A nanobody against an HxlR-type helix-turn-helix protein

The surface this nanobody covers is mostly helical, with a short loop alongside, and mixes nonpolar side chains with polar and charged ones. It belongs to an HTH hxlR-type domain-containing protein from Actinomycetes. All structures and binding outcomes here come from computation, and none has been measured.

Target sequence: MTDPAARFDPVCPSGIAPIRIGDKWTAMVISLLAQEPMRYSTIRAQIGPVTAKVLTTALRDLERDGFVARTEHPGPPRSVHYALTELGRTLLPAIALAVRWAHDHLGAMLDAQEAYDREHARQGRVDLR

Starting nanobody: EVQLLESGGGLVQAGDSLRLSCAASGRTSGILAMGWFRQAPGKEREFVAAILFIWGLKYYADSVKGRFTISRDNAKNTVYLQMNSLKPEDTAIYYCAASESLEWYLPLKESIWDYWGQGTQVTVSS

Predicted complex (target, then binder):
């Protein structure tokens, strides 16, 4: 029996999952596909100013990780749809909680970061004389 | 407690356009989605369109895709429904709804919608 922890020894599981969930484009795609399968062009139109390369990479990574299934329908015209897998749907509660937190608290966190950066830039870089 | 006030309904002819507005007031800080439903006489209330406040993702019922556009003015806590190429089949009471649900990503699911407006009548004559 293969130990799941051994499969993730080179890469921490929390490092994989939080990074994937925290990526803006990945979280948007997963959330968008929660309701229904979609074609690439529909996903891109919804997400807006994402480049084709960025979206294609995000979809490929999601497919590779087993979160999204890509289905080709042959014929004229050929169509391709993306859908969440059952595994992919397990990410939705975590994304939803992160979104709620960000809606409620991200402003305060960004204010703290700005204050920290101002303080440490002055102390570490420039004598303001 | 959130209060939703729809406006912009009326009587128009087929092919015309109409713009509905929904202003949210009260404790609106928890709202993560707003949308529109409609109910024709003798029919069940049905989903029309929704906008998810995170990232501005938009959803439309198949019957209105390409004709209706939902948008949001965050500064005014207001969402709009631009209805173009109206058909007699679009005649209904249009309801605004808002959600604080953690299932905001499922806008077609009526149970996620926590607050409802009183509705505004849209009548499209042939």
């Amino acid at each position: 029996m293969t130990d799941p922890a051994a499969r993730f020894d080179p890469v921490c599981p929390s490092g994989i999952a939080p990074i994937r969930i925290g990526d803006k484009w990945t979280a948007m795609v997963i959330s968008l596909l929660a309701q229904e399968p979609m074609r690439y062009s529909t996903i891109r139109a919804q997400i807006g100013p994402v480049t084709a390369k960025v979206l294609t990479t995000a979809l490929r990574d999601l497919e590779r990780d087993g979160f999204v299934a890509r289905t080709e329908h042959p014929g004229p015209p050929r169509s391709v749809h993306y859908a969440l897998t059952e595994l992919g749907r397990t990410l939705l509660p975590a994304i939803a909680l992160a979104v709620r937190w960000a809606h409620d608290h991200l402003g305060a966190m960004l204010d703290a970061q700005e204050a920290y950066d101002r303080e440490h830039a002055r102390q570490g870089r420039v004598d303001l004389r | 407690e959130v209060q939703l006030l729809e406006s912009g309904g009326g009587l128009v002819q087929a092919g015309d356009s109409l713009r509905l507005s929904c202003a949210a007031s009260g404790r609106t800080s928890g709202i993560l989605a707003m949308g529109w439903f409609r109910q024709a006489p003798g029919k069940e209330r049905e989903f029309v369109a929704a906008i998810l406040f995170i990232w501005g993702l938009k959803y439309y019922a198949d019957s209105v895709k390409g004709r209706f556009t939902i948008s949001r003015d965050n500064a005014k806590n207001t969402v709009y429904l631009q209805m173009n190429s109206l058909k007699p089949e679009d005649t209904a009471i249009y309801y605004c709804a808002a959600s604080e649900s953690l299932e905001w990503y499922l806008p077609l699911k009526e149970s996620i919608w926590d607050y409802w407006g009183q509705g505004t009548q849209v009548t499209v004559s042939s």

Positions run sequentially along each chain, without antibody-specific numbering. At the start, the binder's CDR1 loop meets target R100 and H103, CDR2 reaches from target V99 across M28 to Q46, and CDR3 lies between target R100 and Q35. Each round makes one mutation in the template, the best design so far, and is compared with it.

Binder Y105, in CDR3, rests against target A34, L92 and A96. Suppose someone swaps in Y to F at position 105. Would that be an upgrade for binding?

Prediction: No, a downgrade is expected. Phenylalanine keeps target A34 and L92 and trades A96 for S31. The missing hydroxyl may matter, but it has no evident hydrogen bond to the target, so the contacts leave the loss unexplained.

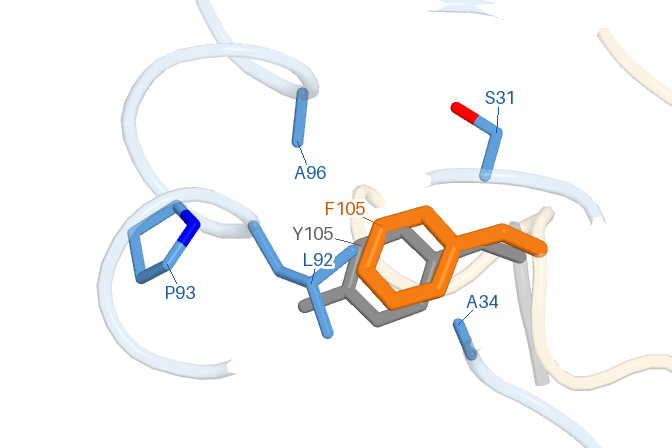
Y to F at position 105, with the old side chain gray, the new one orange, and target S31, A34, L92, P93 and A96 blue. Throughout, dashed lines are the polar contacts of just the one model drawn; the text counts only contacts that most of the models share.

The template still has Y105 against target A34, L92 and A96. If the variant with Y to P at position 105 were made, would it lose grip on the target?

Prediction: Yes, its modelled grip loosens. Proline touches only target Q35. Binder W104 shifts toward target A34 and L92, and binder K58 and Y59 each lose a hydrogen bond. Proline's short, rigid ring probably both vacates the patch and disturbs the loop.

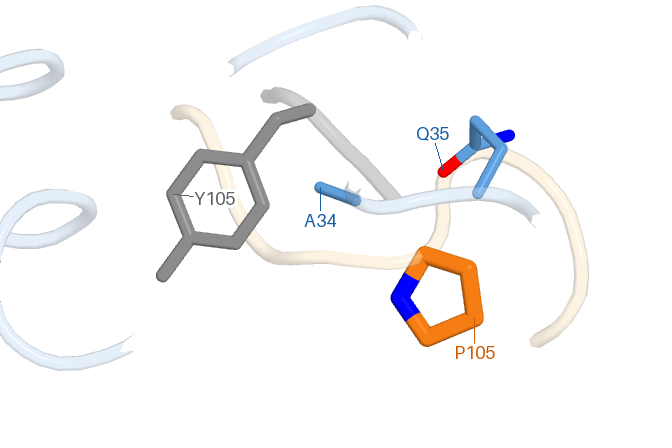
Y to P at position 105 near target A34 and Q35, with the old binder laid onto the new pose.

In CDR2, binder I54 touches target V99. Does I to F at position 54 bring about stronger binding than the template's?

Prediction: Yes, stronger binding is predicted. Phenylalanine keeps target V99 and adds A102, while binder L102 gains target A96. The larger ring likely covers more of this helix's nonpolar face. This variant becomes the template.

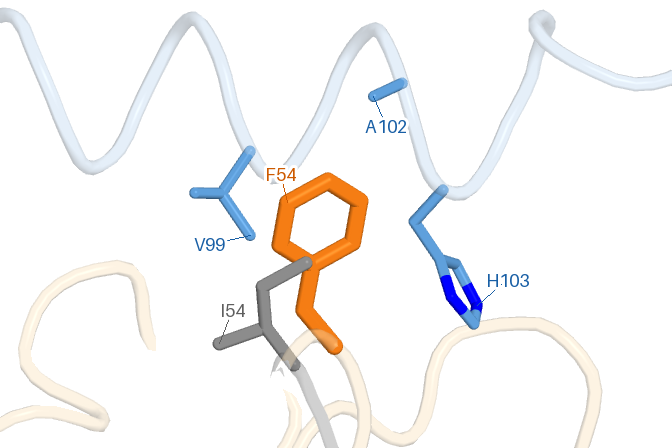
I to F at position 54, with target V99, A102 and H103.

Binder K109, in CDR3, only grazes target Q35. What binding outcome should we expect from K to R at position 109?

Prediction: Likely comparable to the template, which stays. Arginine finds no lasting contact, and a new backbone hydrogen bond from binder I31 to target H103 brings no clear benefit. Exchanging positive charges at the rim seems to matter little.

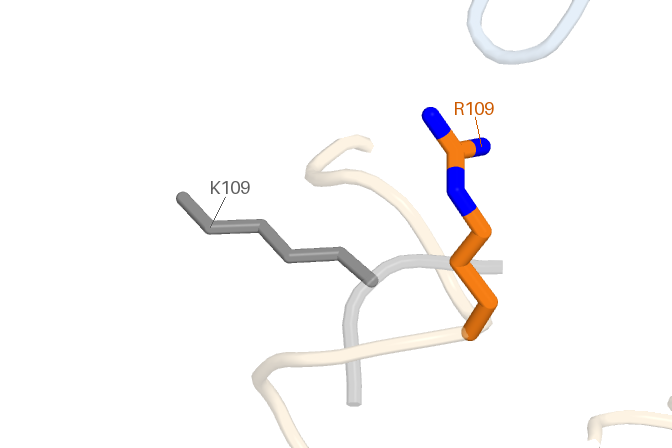
K to R at position 109, with no target residue near enough to draw.

Return to binder Y105, lying on target A34, L92 and A96. Does Y to L at position 105 raise, lower or preserve binding?

Prediction: It lowers computed binding sharply. Leucine meets target S31 and L92 and makes a backbone hydrogen bond to Q35, but binder L106 loses target A34 and binder L108 lets go of Q35. Nonpolar character alone appears insufficient: a branched chain may support the neighboring loop less well than a flat ring.

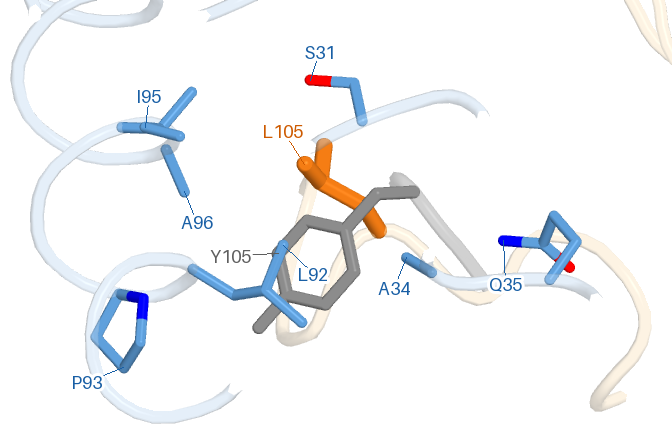
Y to L at position 105, with nearby target residues including S31, A34, Q35 and L92.

Take the same tyrosine, with its contacts to target A34, L92 and A96. Does the variant with Y to T at position 105 lose affinity?

Prediction: Yes, predicted affinity is lost. Threonine merely brushes target A34, Q35, R89 and L92, and binder W104 loses target A96. It offers a hydroxyl, but is probably too short to fill the space.

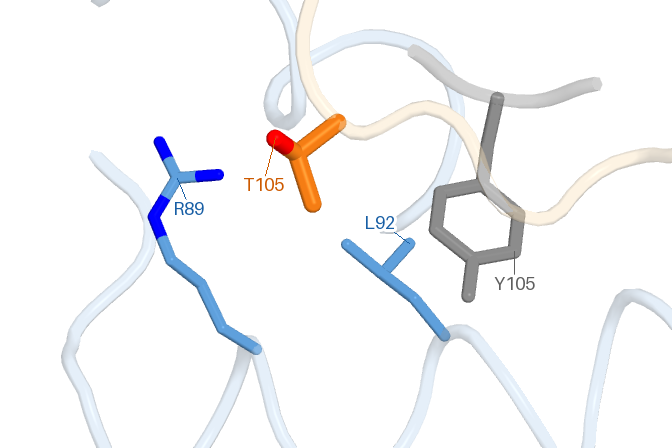
Y to T at position 105 near target R89 and L92, with the old binder laid onto the new pose.

Binder L32, in CDR1, leans on target R100 and H103. Suppose we swap in L to W at position 32. Is that an upgrade?

Prediction: No, it is modelled as a downgrade. Tryptophan keeps both partners and adds target V99, while the backbone hydrogen bond to target H103 passes from binder S29 to I31. The bulky ring may displace CDR1, so an added contact need not help.

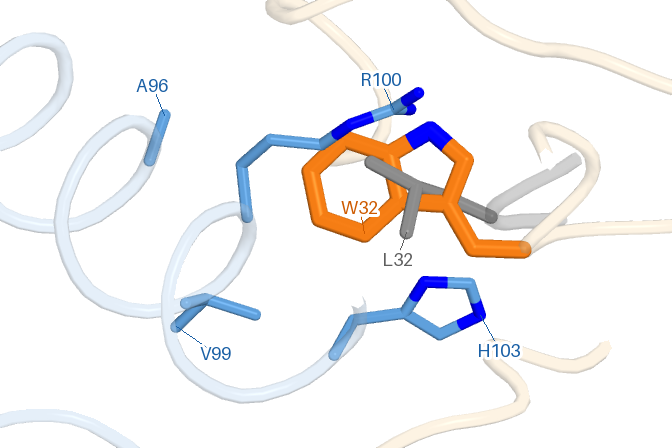
L to W at position 32, with target A96, V99, R100 and H103.

Binder S29, also in CDR1, makes a backbone hydrogen bond to target H103. With S to T at position 29, would the nanobody lose grip?

Prediction: No, its predicted grip stays about the same, and the template is unchanged. Threonine keeps the bond, and a backbone interaction plausibly cares little about an extra methyl group.

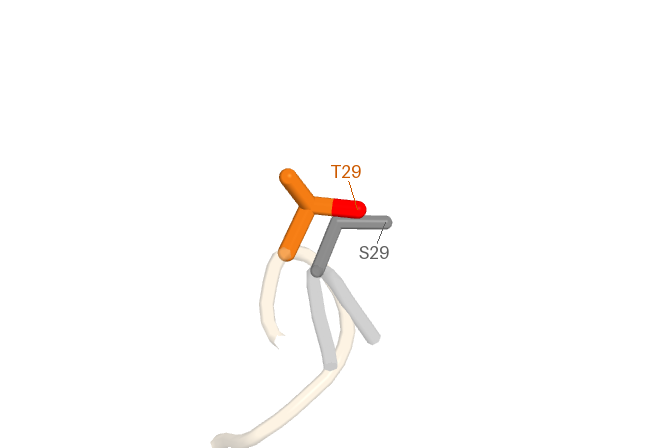
S to T at position 29, with no target residue within drawing range.

In CDR2, binder L57 sits against target L32. Does L to G at position 57 bring about stronger binding?

Prediction: No, modelled binding weakens. Glycine just skims target Q46, and binder P107 loses target Q35. Removing the side chain gives up a leucine-to-leucine contact, which probably helps by burying nonpolar surface.

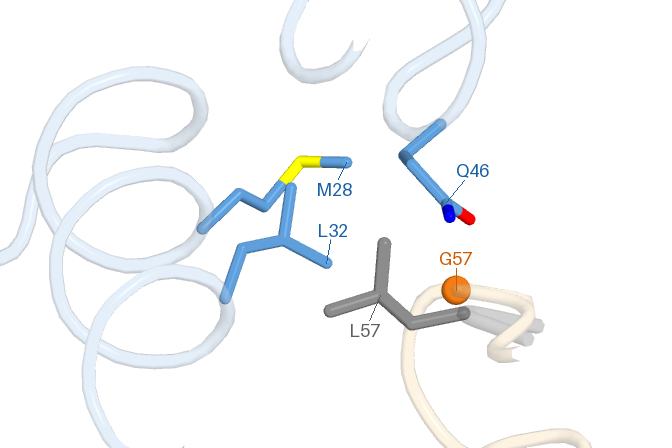
L to G at position 57, with target M28, L32 and Q46.

Stay with binder L57 and its contact with target L32. What is the expected outcome of L to K at position 57?

Prediction: Likely much impaired relative to the template. No reliable pose emerges, so the new contacts are unknown. One reasonable inference is that this nonpolar spot accommodates a charge poorly.

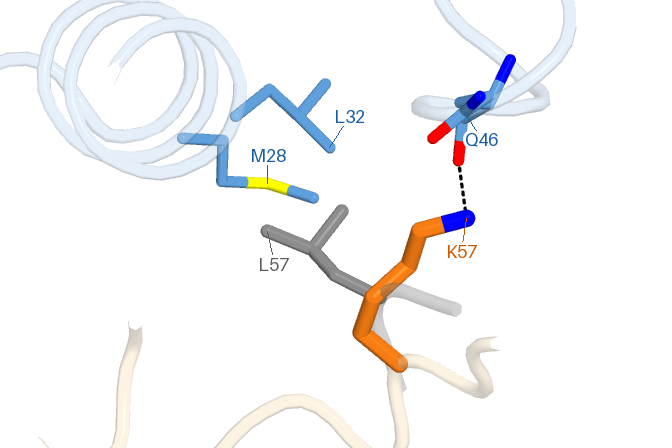
L to K at position 57, with target M28, L32 and Q46.

Binder W55, in CDR2, spans target A27, M28 and V99. Does W to V at position 55 raise, lower or preserve binding?

Prediction: It greatly lowers predicted binding. Valine hardly reaches target M28 and V99, and binder W104 and P107 each lose a contact. Tryptophan's broad ring apparently bridges two helices across a distance that valine cannot cover.

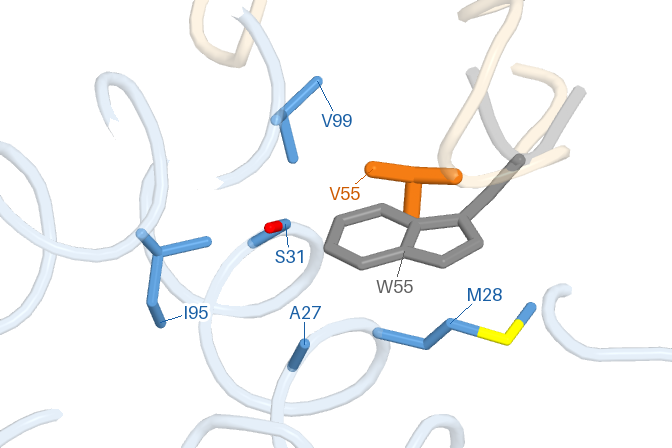
W to V at position 55, with target A27, M28, S31, I95 and V99.

Binder Y59, in CDR2, hydrogen bonds to the backbone of target S31 and lies against target L32 and Q35. Does the variant with Y to D at position 59 lose affinity?

Prediction: Yes, a large loss of affinity is expected. The variant has no trustworthy pose to inspect. Replacing an aromatic ring with a short, charged group is presumably costly beside the target's leucine.

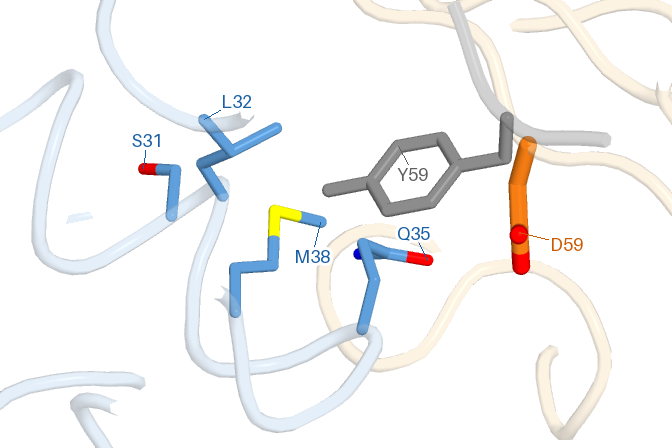
Y to D at position 59, with target S31, L32, Q35 and M38.

Binder L106, in CDR3, contacts target A34 and Q35. Suppose someone swaps in L to I at position 106. Would that be an upgrade?

Prediction: No, the computed result is a downgrade. Isoleucine retains only a glancing touch on target Q35, and binder L102 loses target A96. The two side chains are the same size, but branching nearer the backbone probably spoils the fit.

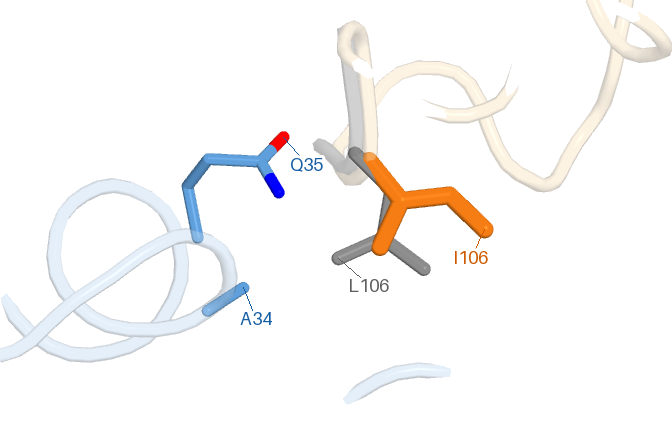
L to I at position 106, with target A34 and Q35.

Binder I31, in CDR1, scarcely reaches target H103. If we make I to T at position 31, does the grip loosen?

Prediction: No, the modelled grip is much the same, so the template stands. Threonine makes a backbone hydrogen bond to target H103, as isoleucine does in some other variants. This side chain seems to contribute little.

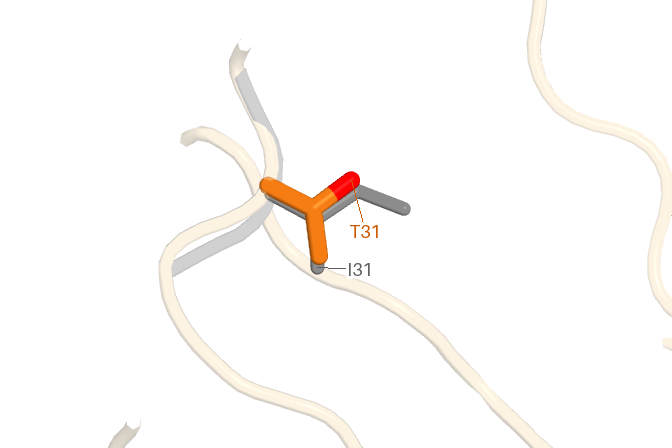
I to T at position 31, with no target residue close enough to appear.

Binder F54 covers target V99 and A102. Does F to Y at position 54 bring about stronger binding?

Prediction: No; predicted binding roughly matches the template, and phenylalanine stays. Tyrosine keeps both contacts, and binder I31 gains a backbone hydrogen bond to target H103. The ring likely does the work, with the hydroxyl simply tolerated.

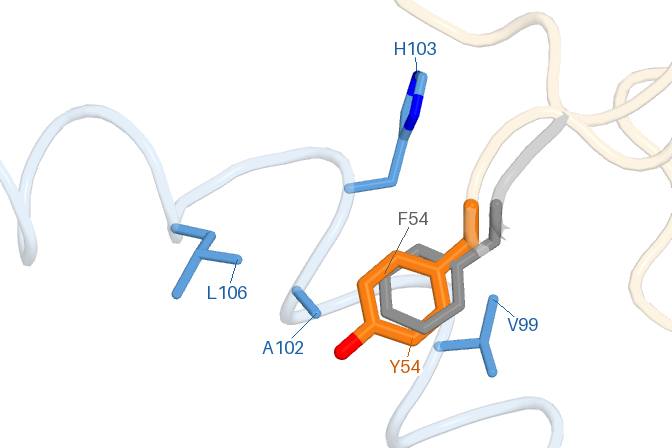
F to Y at position 54, with target V99, A102, H103 and L106.

Consider binder Y105 again, on target A34, L92 and A96. What outcome would you expect from Y to R at position 105?

Prediction: Likely severely impaired. The variant settles into no dependable pose. A flexible, charged side chain is probably a poor match for a patch of alanine and leucine.

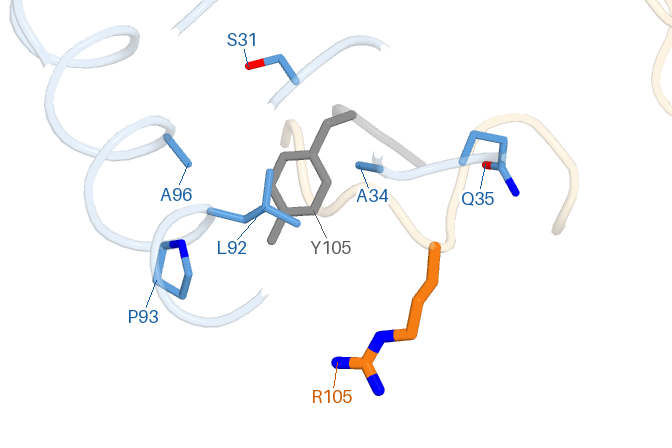
Y to R at position 105 near target A34, L92 and A96, with the variant laid onto the earlier design's pose.

Binder L108, in CDR3, rests on target Q35 and makes a backbone hydrogen bond to it. Does L to N at position 108 raise, lower or preserve binding?

Prediction: It raises computed binding. Asparagine still touches target Q35, although the hydrogen bond drops out and binder L106 loses its own Q35 contact. These changes do not explain the gain; perhaps a small amide suits a glutamine neighbor better than leucine does. This variant is the new template.

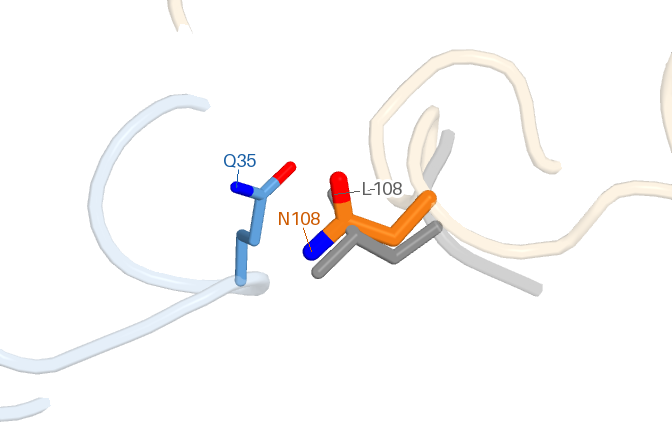
L to N at position 108, with target Q35.

In this template, binder Y59 touches target L32 and hydrogen bonds to the backbone of target S31. Does the variant with Y to W at position 59 lose affinity?

Prediction: No, it gains predicted affinity. Tryptophan gives up the hydrogen bond but stays on target L32, while binder L57 gains target M28 and binder L106 regains Q35. Together with the aspartate result, this suggests that aromatic packing matters more here than that bond. The mutation is kept.

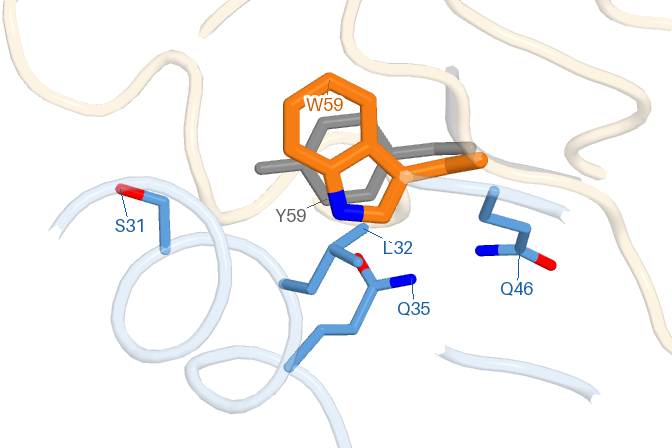
Y to W at position 59, with target S31, L32, Q35 and Q46.

The best design overall thus carries I to F at position 54, L to N at position 108 and Y to W at position 59. It is predicted to bind far better than the starting nanobody, with a confidently modelled interface in which binder N108 now hydrogen bonds to target Q35.

Final nanobody: EVQLLESGGGLVQAGDSLRLSCAASGRTSGILAMGWFRQAPGKEREFVAAILFFWGLKWYADSVKGRFTISRDNAKNTVYLQMNSLKPEDTAIYYCAASESLEWYLPNKESIWDYWGQGTQVTVSS

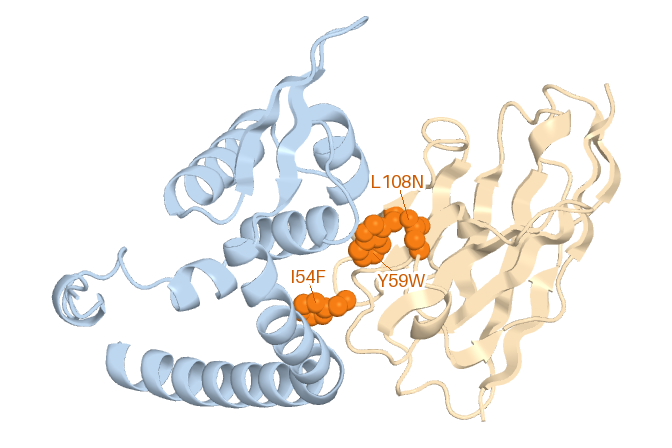
The whole final complex, with the target pale blue, the binder pale orange and side chains that differ from the start as orange spheres.

So what does this target want? The predictions favor aromatic and nonpolar side chains across its helices. In the binder's CDR2, that means phenylalanine or tyrosine at 54 over target V99 and A102, tryptophan at 55 across target A27, M28, I95 and V99, and leucine at 57 with tryptophan at 59 against target L32. In CDR3, they favor tyrosine at 105 on target A34 and L92, ahead of every replacement tried, with leucine at 106 and polar asparagine at 108 beside target Q35. Binder L102 and W104 also lie in the interface, though neither is tested. Binder positions 29, 31 and 109 tolerate the substitutions tried.

The predictions disfavor charge at binder positions 57, 59 and 105, smaller side chains at 55, 57 and 105, tryptophan's bulk at 32, and isoleucine's branching at 106. On this surface, they generally favor a well-fitting shape over an extra hydrogen bond.